Researcher: The target is a DUF4440 domain-containing protein from Xanthomonadaceae: MTASFRRSSLLLLALFAGSLQAAPAQTPHQAECAVWQRELSFARSVADHDAAAFAEHLHPQAVFGVSGKPTRGREAITREWAGLIDGSALVLRWYPTVVTLGGDGRTAYSSGPALYEDPKTGAARLGRFGSVWQRGDDGVWRVLFDDGITPQPADAAAVQRFHDGHRASCPAA

The starting minibinder is: MEEEESMKVTLELLKALAEIIIKLMKKADDDEDEEELKEIIELLVRFLKAMFKILEEEMEEEEEE

The two are predicted to dock like this:
């Protein structure tokens, strides 16, 4: 009973796996929503001080600071960001307000506000990030390029507007 | 062989970024926050400039044999 039942169960699983391996293509909204959710989890990795999760969001050949002195590679970027990840240099928060899919279905651009706060004084500055995401062969979206608009001093009202604009999930279609 | 694959990947990415800019610019006609849209597009233009530089480097490598 046990060996025969196991063999029958494995054959059924193999037949179902074989007939269901062709997954349907994502709609553009589903792909943009996947990127939106990845941007939110990327921001959470910094809020949670989780360097491993931060690095997992990067393409192995990612480039940050593209318009200035760029940092190339997942490992180098994660090292450069250590003070942002642990919050010792600045307390950094961000969220997307736009995600736009390219025609290949594998490239997307996200942008949104970014809040930088001095951990000692609480002094706040607001900027904007832009990130290019690429979907790998494993189906996972990772950041390939990242850059930002130089942040400017922000008063309490601007900081409150930043927090009010945060969405916990992808907008509905 | 790797250079040819790298150039194809670079060109596909460049095309995708250009398509995204076109989509964003079409929305600009009705967007009340033009300053925000300018910043969104500015960052994307920076990525295009970086992609053109990568493409130039790949073309030069092809010439060197």
């Amino acid at each position: 009973m046990t060996a025969s039942f196991r063999r029958s169960s494995l054959l059924l699983l193999a037949l179902f796996a074989g007939s269901l391996q062709a997954a349907p293509a994502q709609t553009p909204h589903q792909a943009e929503c996947a990127v939106w959710q990845r941007e939110l989890s990327f921001a959470r990795s910094v809020a949670d001080h989780d360097a491993a999760a931060f690095a997992e969001h990067l393409h192995p050949q990612a480039v940050f600071g593209v318009s200035g002195k760029p940092t190339r590679g997942r490992e180098a970027i994660t090292r450069e960001w250590a003070g942002l990840i642990d919050g010792s240099a600045l307390v950094l928060r961000w969220y997307p307000t736009v995600v736009t899919l390219g025609g290949d279905g594998r490239t997307a651009y996200s942008s949104g506000p970014a809040l930088y706060e001095d951990p000692k004084t609480g002094a706040a500055r607001l900027g904007r990030f832009g990130s290019v995401w690429q979907r790998g062969d494993d189906g996972v979206w990772r950041v390939l390029f990242d850059d930002g608009i130089t942040p400017q001093p922000a008063d309490a009202a601007a900081v409150q507007r930043f927090h009010d604009g945060h969405r916990a999930s992808c907008p509905a279609a | 062989m790797e250079e040819e694959e790298s150039m194809k990947v670079t060109l596909e990415l460049l095309k995708a970024l250009a398509e995204i800019i076109i989509k964003l610019m079409k929305k600009a006609d009705d967007d009340e926050d033009e300053e925000e849209l300018k910043e969104i597009i500015e960052l994307l233009v920076r990525f295009l400039k970086a992609m053109f530089k990568i493409l130039e480097e790949e073309m030069e490598e092809e010439e060197e044999e």

Modeller: All structures and outcomes here come from comparing computed predictions, not from measurements.

Researcher: The first trial puts aspartate in place of Val9, serine in place of Ala16, glutamine in place of Glu39 and methionine in place of Ala50. On the target, Ala16 touches Thr107, Glu39 pairs with Arg128 and touches Ile149, and Ala50 grazes Val66; Val9 has no steady partner. Would this variant bind less well?

Modeller: No, it is predicted to bind better and becomes the reference. Ser16 adds a hydrogen bond to target Asp104, and Met50 reaches target Val66, Pro70 and Phe145. These gains may outweigh the salt bridge lost at 39, though no edit is isolated.

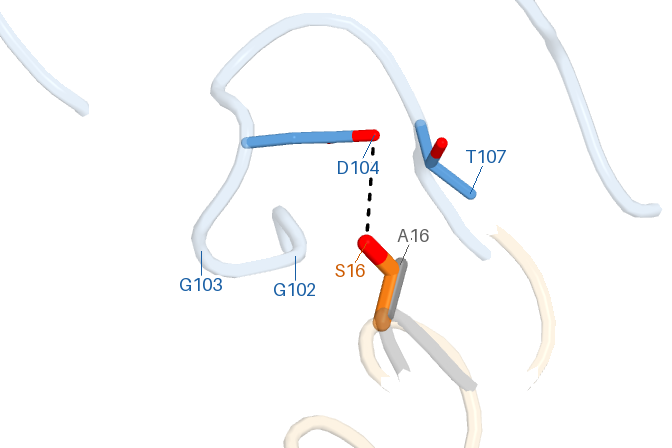
Serine in place of Ala16 near target Asp104 and Thr107, with the old side chain gray, the new orange and target residues blue. Here and below, any dashes link polar atoms that lie close in one sampled model; the text follows the consensus of the predictions, so the two can differ.

Researcher: Next come alanine in place of Ser16, glutamine in place of Ile40, aspartate in place of Leu43 and isoleucine in place of noncontacting Met59. Ile40 meets target Tyr109, Ser111 and Arg128; Leu43 spans target strand residues 128–130 and 147–149. What affinity change is expected?

Modeller: A large decrease. Gln40 finds new hydrogen bonds and Asp43 pairs with target Arg128, but most of leucine's packing disappears. That patch probably needs a nonpolar cover.

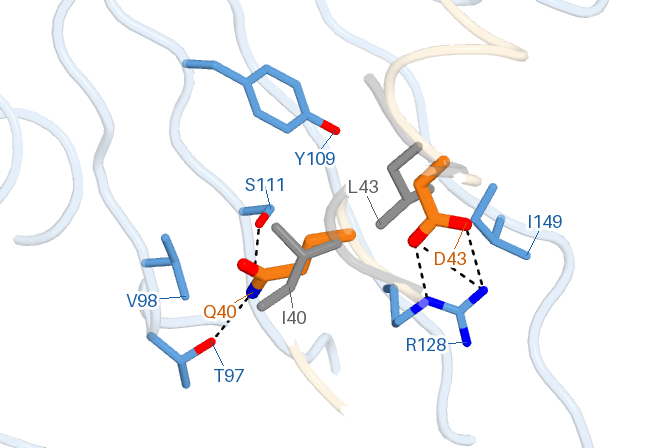
Aspartate in place of Leu43 and glutamine in place of Ile40 near target Ser111 and Arg128, with the old binder overlaid on the new pose.

Researcher: Take serine in place of Lys23, tryptophan in place of Ile40, glutamine in place of Arg46 and arginine in place of Phe47. On the target, Lys23 meets Thr100 and Leu101, Arg46 bonds to Ser67, Asp147 and Gly148, and Phe47 covers a patch including Val66, Val132 and Phe145. Would this disrupt binding?

Modeller: Yes, predicted binding suffers badly. No reliable pose emerges, so contacts cannot say why, though burying arginine among hydrophobic residues is plausibly costly.

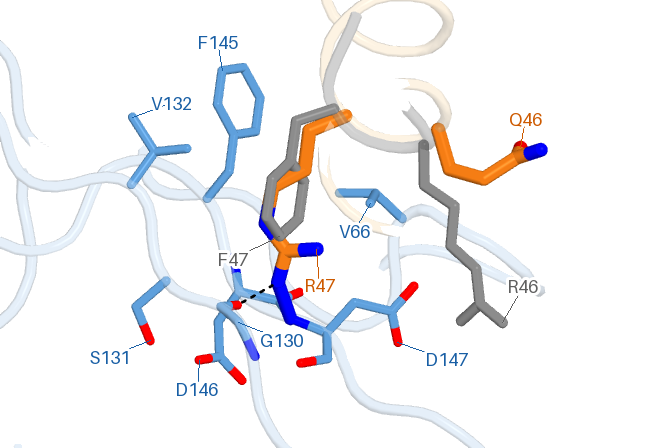
Arginine in place of Phe47 and glutamine in place of Arg46, with target Val132, Phe145 and Asp147.

Researcher: Now consider tyrosine in place of Leu13, arginine in place of Lys23, phenylalanine in place of Leu44 and aspartate in place of Glu57. Leu13 touches target Thr107, Leu44 target Tyr109, and Glu57 pairs with target Arg72. Would binding be weaker?

Modeller: Yes, it is modelled as weaker. Tyr13 hydrogen-bonds to target Gln134, Arg23 and Phe44 keep their partners, and Asp57 loses the salt bridge. The larger rings may fit less comfortably.

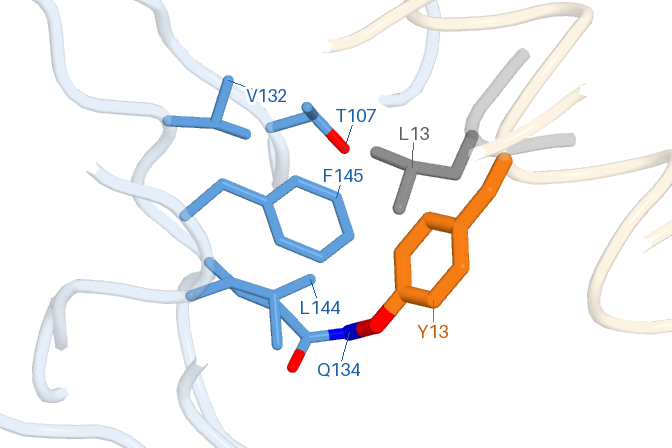
Tyrosine in place of Leu13 near target Thr107 and Gln134.

Researcher: What affinity change is expected with glutamine in place of Glu19, which bonds to target Gly103's backbone, and alanine in place of Met51, which rests on target Phe145?

Modeller: An increase, making this the new reference. Both contacts persist, while binder Leu13 gains target Leu144 and Met50 gains target Val63. A smaller residue at 51 may let the helices settle, or neutral Gln19 may suit the loop carrying target Asp104.

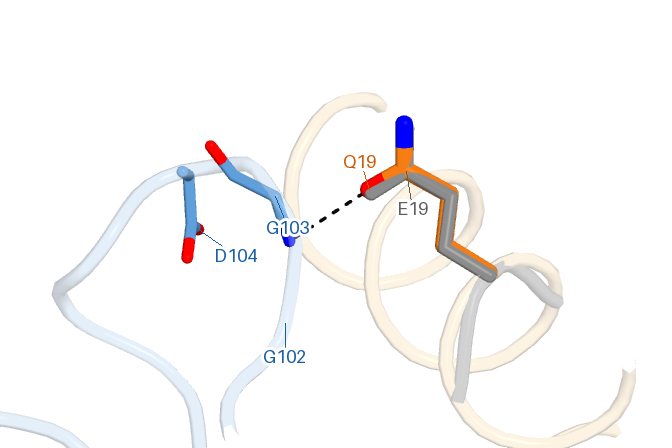
Glutamine in place of Glu19 beside target Gly103 and Asp104.

Researcher: Would lysine in place of Arg46, the partner of target Asp147, and leucine in place of Ala51, against target Phe145, disrupt binding?

Modeller: Yes, predicted binding weakens. Leu51 still touches Phe145, but Lys46 loses the salt bridge and hydrogen bonds. Lysine probably cannot reproduce arginine's branched network, and renewed bulk at 51 may contribute.

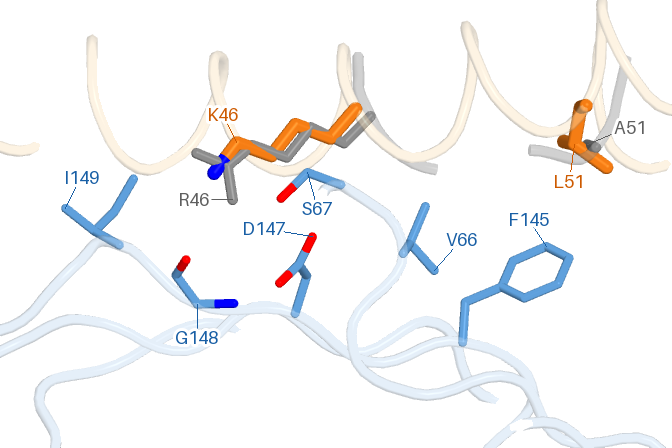
Lysine in place of Arg46 and leucine in place of Ala51 near target Ser67, Phe145 and Asp147.

Researcher: Suppose we have valine in place of Ile40, on target Tyr109 and Arg128, and arginine in place of Glu57, paired with target Arg72. Would that bind less well?

Modeller: No, about as well in the prediction, so the reference stays. Val40 keeps the same contacts. Arg57 has no lasting partner, suggesting the salt bridge there matters little.

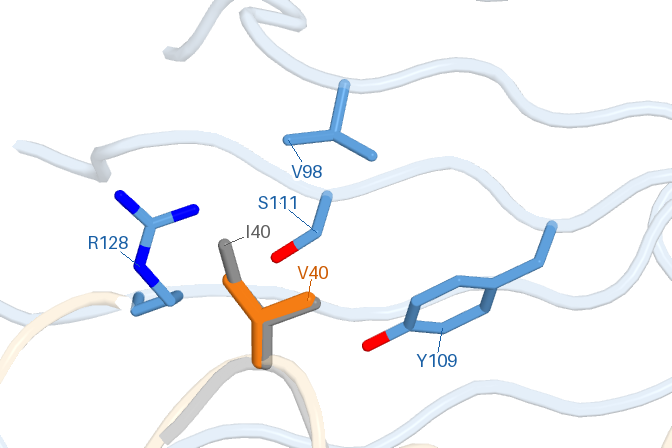
Valine in place of Ile40 near target Tyr109 and Arg128.

Researcher: How should affinity change with alanine in place of Gln39, which touches target Ile149, and tyrosine in place of Leu44, which touches target Tyr109?

Modeller: A large decrease is predicted. Ala39 only brushes the target, while Tyr44 still meets Tyr109. These modest contact changes do not explain so large a drop.

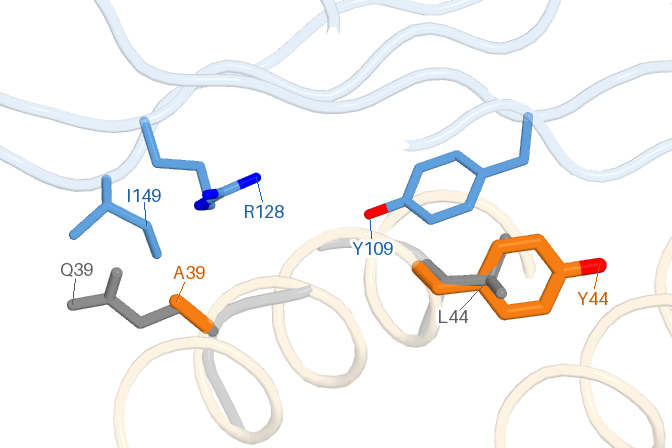
Alanine in place of Gln39 and tyrosine in place of Leu44 near target Tyr109 and Ile149.

Researcher: Would serine in place of Glu12, close to the target's similarly charged Asp104, and leucine in place of Ile40, on target Tyr109 and Arg128, disrupt binding?

Modeller: No, modelled binding looks undisturbed, and the reference stands. Ser12 hydrogen-bonds to Asp104 and Leu40 adds target Val98, so extra contacts need not bring a gain.

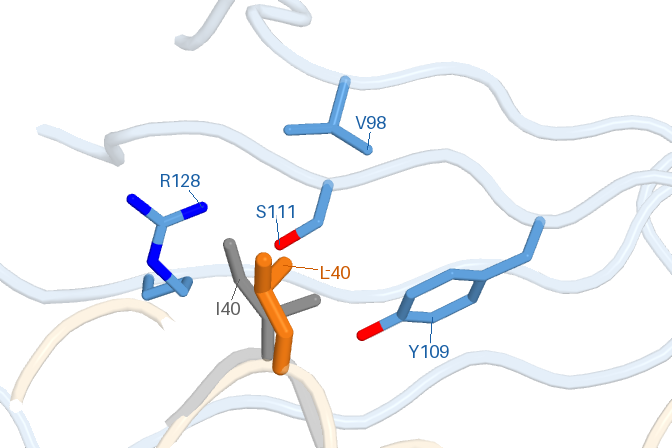
Leucine in place of Ile40 near target Val98, Tyr109 and Arg128.

Researcher: With glutamine in place of Glu12 and lysine in place of Glu57, facing target Asp104 and Arg72 respectively, would the design bind less well?

Modeller: No, it is expected to roughly match the reference. Gln12 rests against Asp104 and Lys57 makes no stable contact. Neither charge seems decisive.

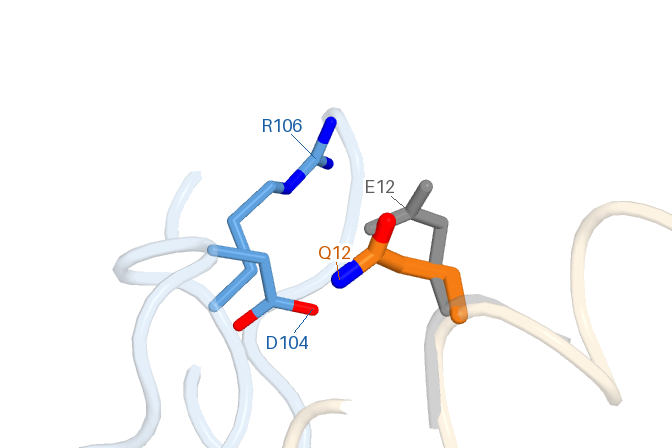
Glutamine in place of Glu12 near target Asp104 and Arg106.

Researcher: Next are proline in place of Glu36, serine in place of Gln39, isoleucine in place of Leu43 and asparagine in place of Phe47. Glu36 pairs with target Arg128, Gln39 touches target Ile149, and the others cover the strands. What is the expected affinity change?

Modeller: A decrease. Ile43 preserves leucine's contacts, but Pro36 loses the salt bridge and Ser39 hardly reaches the target. Asn47 bonds to target Gly130's backbone yet gives up much of the ring's packing, a likely cost.

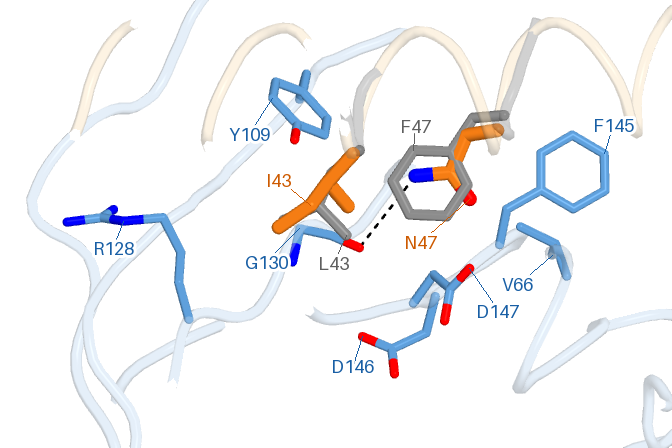
Asparagine in place of Phe47 and isoleucine in place of Leu43 near target Gly130 and Phe145.

Researcher: Consider alanine in place of Lys23, isoleucine in place of Leu24, tyrosine in place of Met50 and glutamate in place of Lys53. On the target, Lys23 bonds to Leu101, Leu24 touches Tyr109, Met50 covers Val63, Val66, Pro70 and Phe145, and Lys53 lies near Arg72. Would binding be disrupted?

Modeller: No, computed binding is similar. Ala23 loses the backbone bond, Ile24 adds target Thr100, and Tyr50 trades Pro70 for a hydrogen bond to Arg72. Gains and losses may cancel.

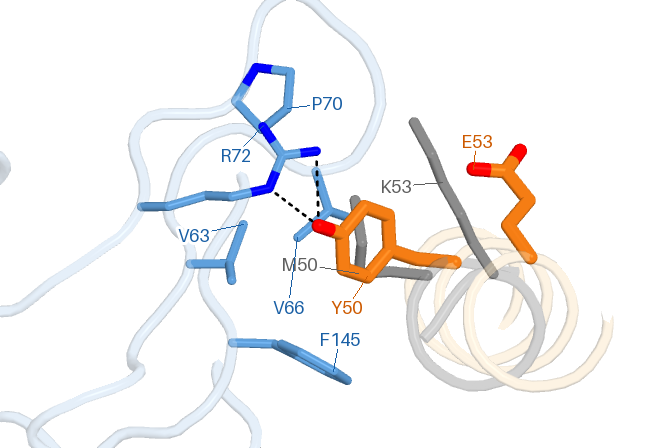
Tyrosine in place of Met50 and glutamate in place of Lys53 near target Val66, Arg72 and Phe145.

Researcher: Another trial has phenylalanine in place of Leu17, glycine in place of Glu36, tyrosine in place of Leu43 and lysine in place of Arg46. Leu17 touches target Val132, while the others engage the strands bearing target Arg128 and Asp147. Would it bind less well?

Modeller: Yes, far less well by prediction, with no trustworthy pose to inspect. Crowding by the rings and lost salt bridges are possible causes.

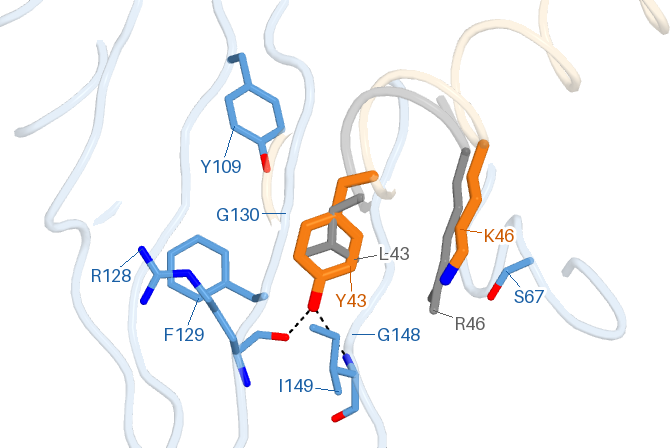
Tyrosine in place of Leu43 and lysine in place of Arg46, with target Ser67, Arg128 and Gly148.

Researcher: What affinity change is expected from alanine in place of Ser16, bonded to target Asp104, and isoleucine in place of Leu43, over target Gly130 and Gly148?

Modeller: None to speak of. Ile43 covers the same patch, and Ala16 keeps target Thr107 without the hydrogen bonds, which therefore seem dispensable.

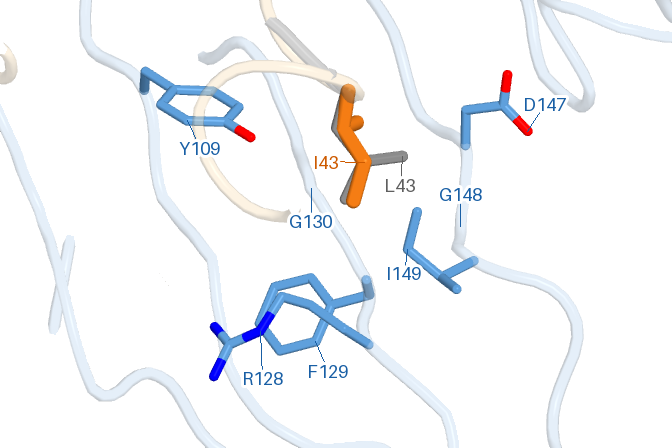
Isoleucine in place of Leu43 near target Gly130, Gly148 and Ile149.

Researcher: Would glutamate in place of Leu24, on target Tyr109, and aspartate in place of Glu57, paired with target Arg72, disrupt binding?

Modeller: No, predicted binding holds, and the reference is again unchanged. Asp57 loses its partner, while Glu24 hydrogen-bonds to target Thr100. Position 24 is probably exposed enough to tolerate charge.

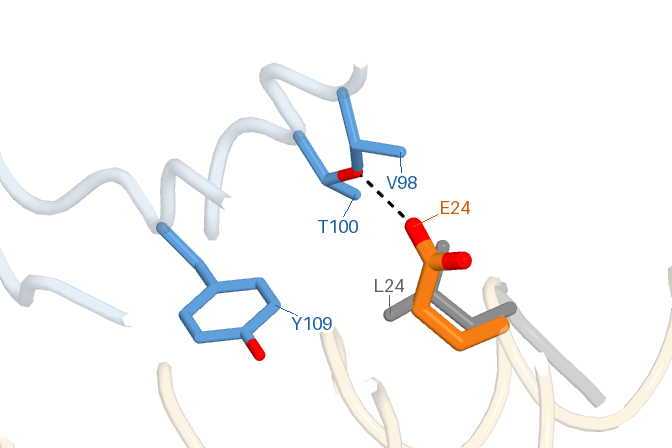
Glutamate in place of Leu24 near target Thr100 and Tyr109.

Researcher: Take asparagine in place of Asp9, threonine in place of Ser16, phenylalanine in place of Leu43 and alanine in place of Ile54. On the target, Asp9 now pairs with Arg106, Ser16 bonds to Asp104, Leu43 spans the strands and Ile54 touches Phe145. Would this bind less well?

Modeller: Yes, predicted binding is far weaker. Thr16 still bonds to Asp104, but Asn9 and Ala54 lose contact. Phe43 reaches target Tyr109 while binder Ile40 loses its bond there, hinting that the ring crowds its neighbour.

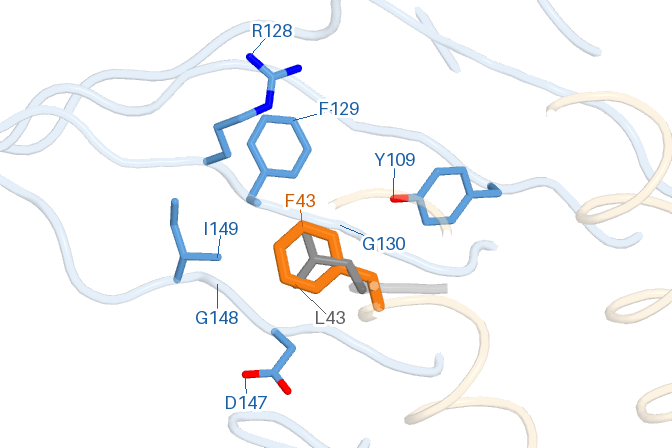
Phenylalanine in place of Leu43 near target Tyr109, Arg128 and Gly130.

Researcher: Which design is best overall?

Modeller: The reference from the fifth trial, predicted to bind far better than the start, with a confidently modelled interface. It carries Asp9, Ser16, Gln19, Gln39, Met50 and Ala51: MEEEESMKDTLELLKSLAQIIIKLMKKADDDEDEEELKQIIELLVRFLKMAFKILEEEMEEEEEE

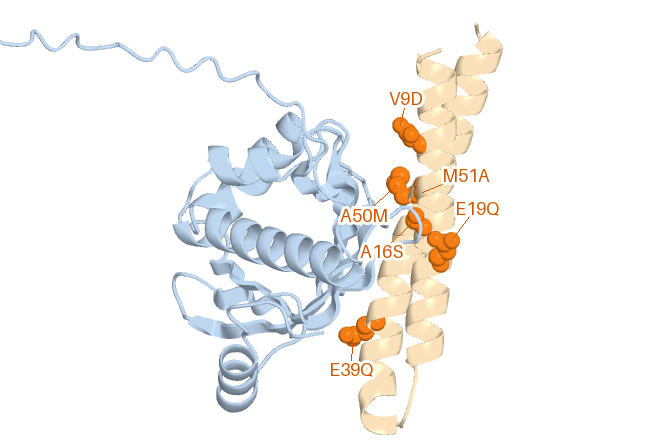
The final complex, with the target pale blue, the binder pale orange and side chains differing from the start as orange spheres.

Researcher: What does this target want from a binder?

Modeller: The predictions favor hydrophobic cover across its strands: leucine or isoleucine at binder position 43, phenylalanine at 47 and a branched aliphatic residue at 40. Beside these, they favor Arg46 bonding to target Ser67, Asp147 and Gly148. Near target Phe145, methionine or tyrosine suits 50, alongside small Ala51. Binder positions 12, 24 and 57 look permissive.

The warnings come from combined edits, so individual blame is uncertain. Still, the predictions favor avoiding aspartate or aromatic rings at 43, rings at 44, polar replacements at 47 and the loss of arginine at 46.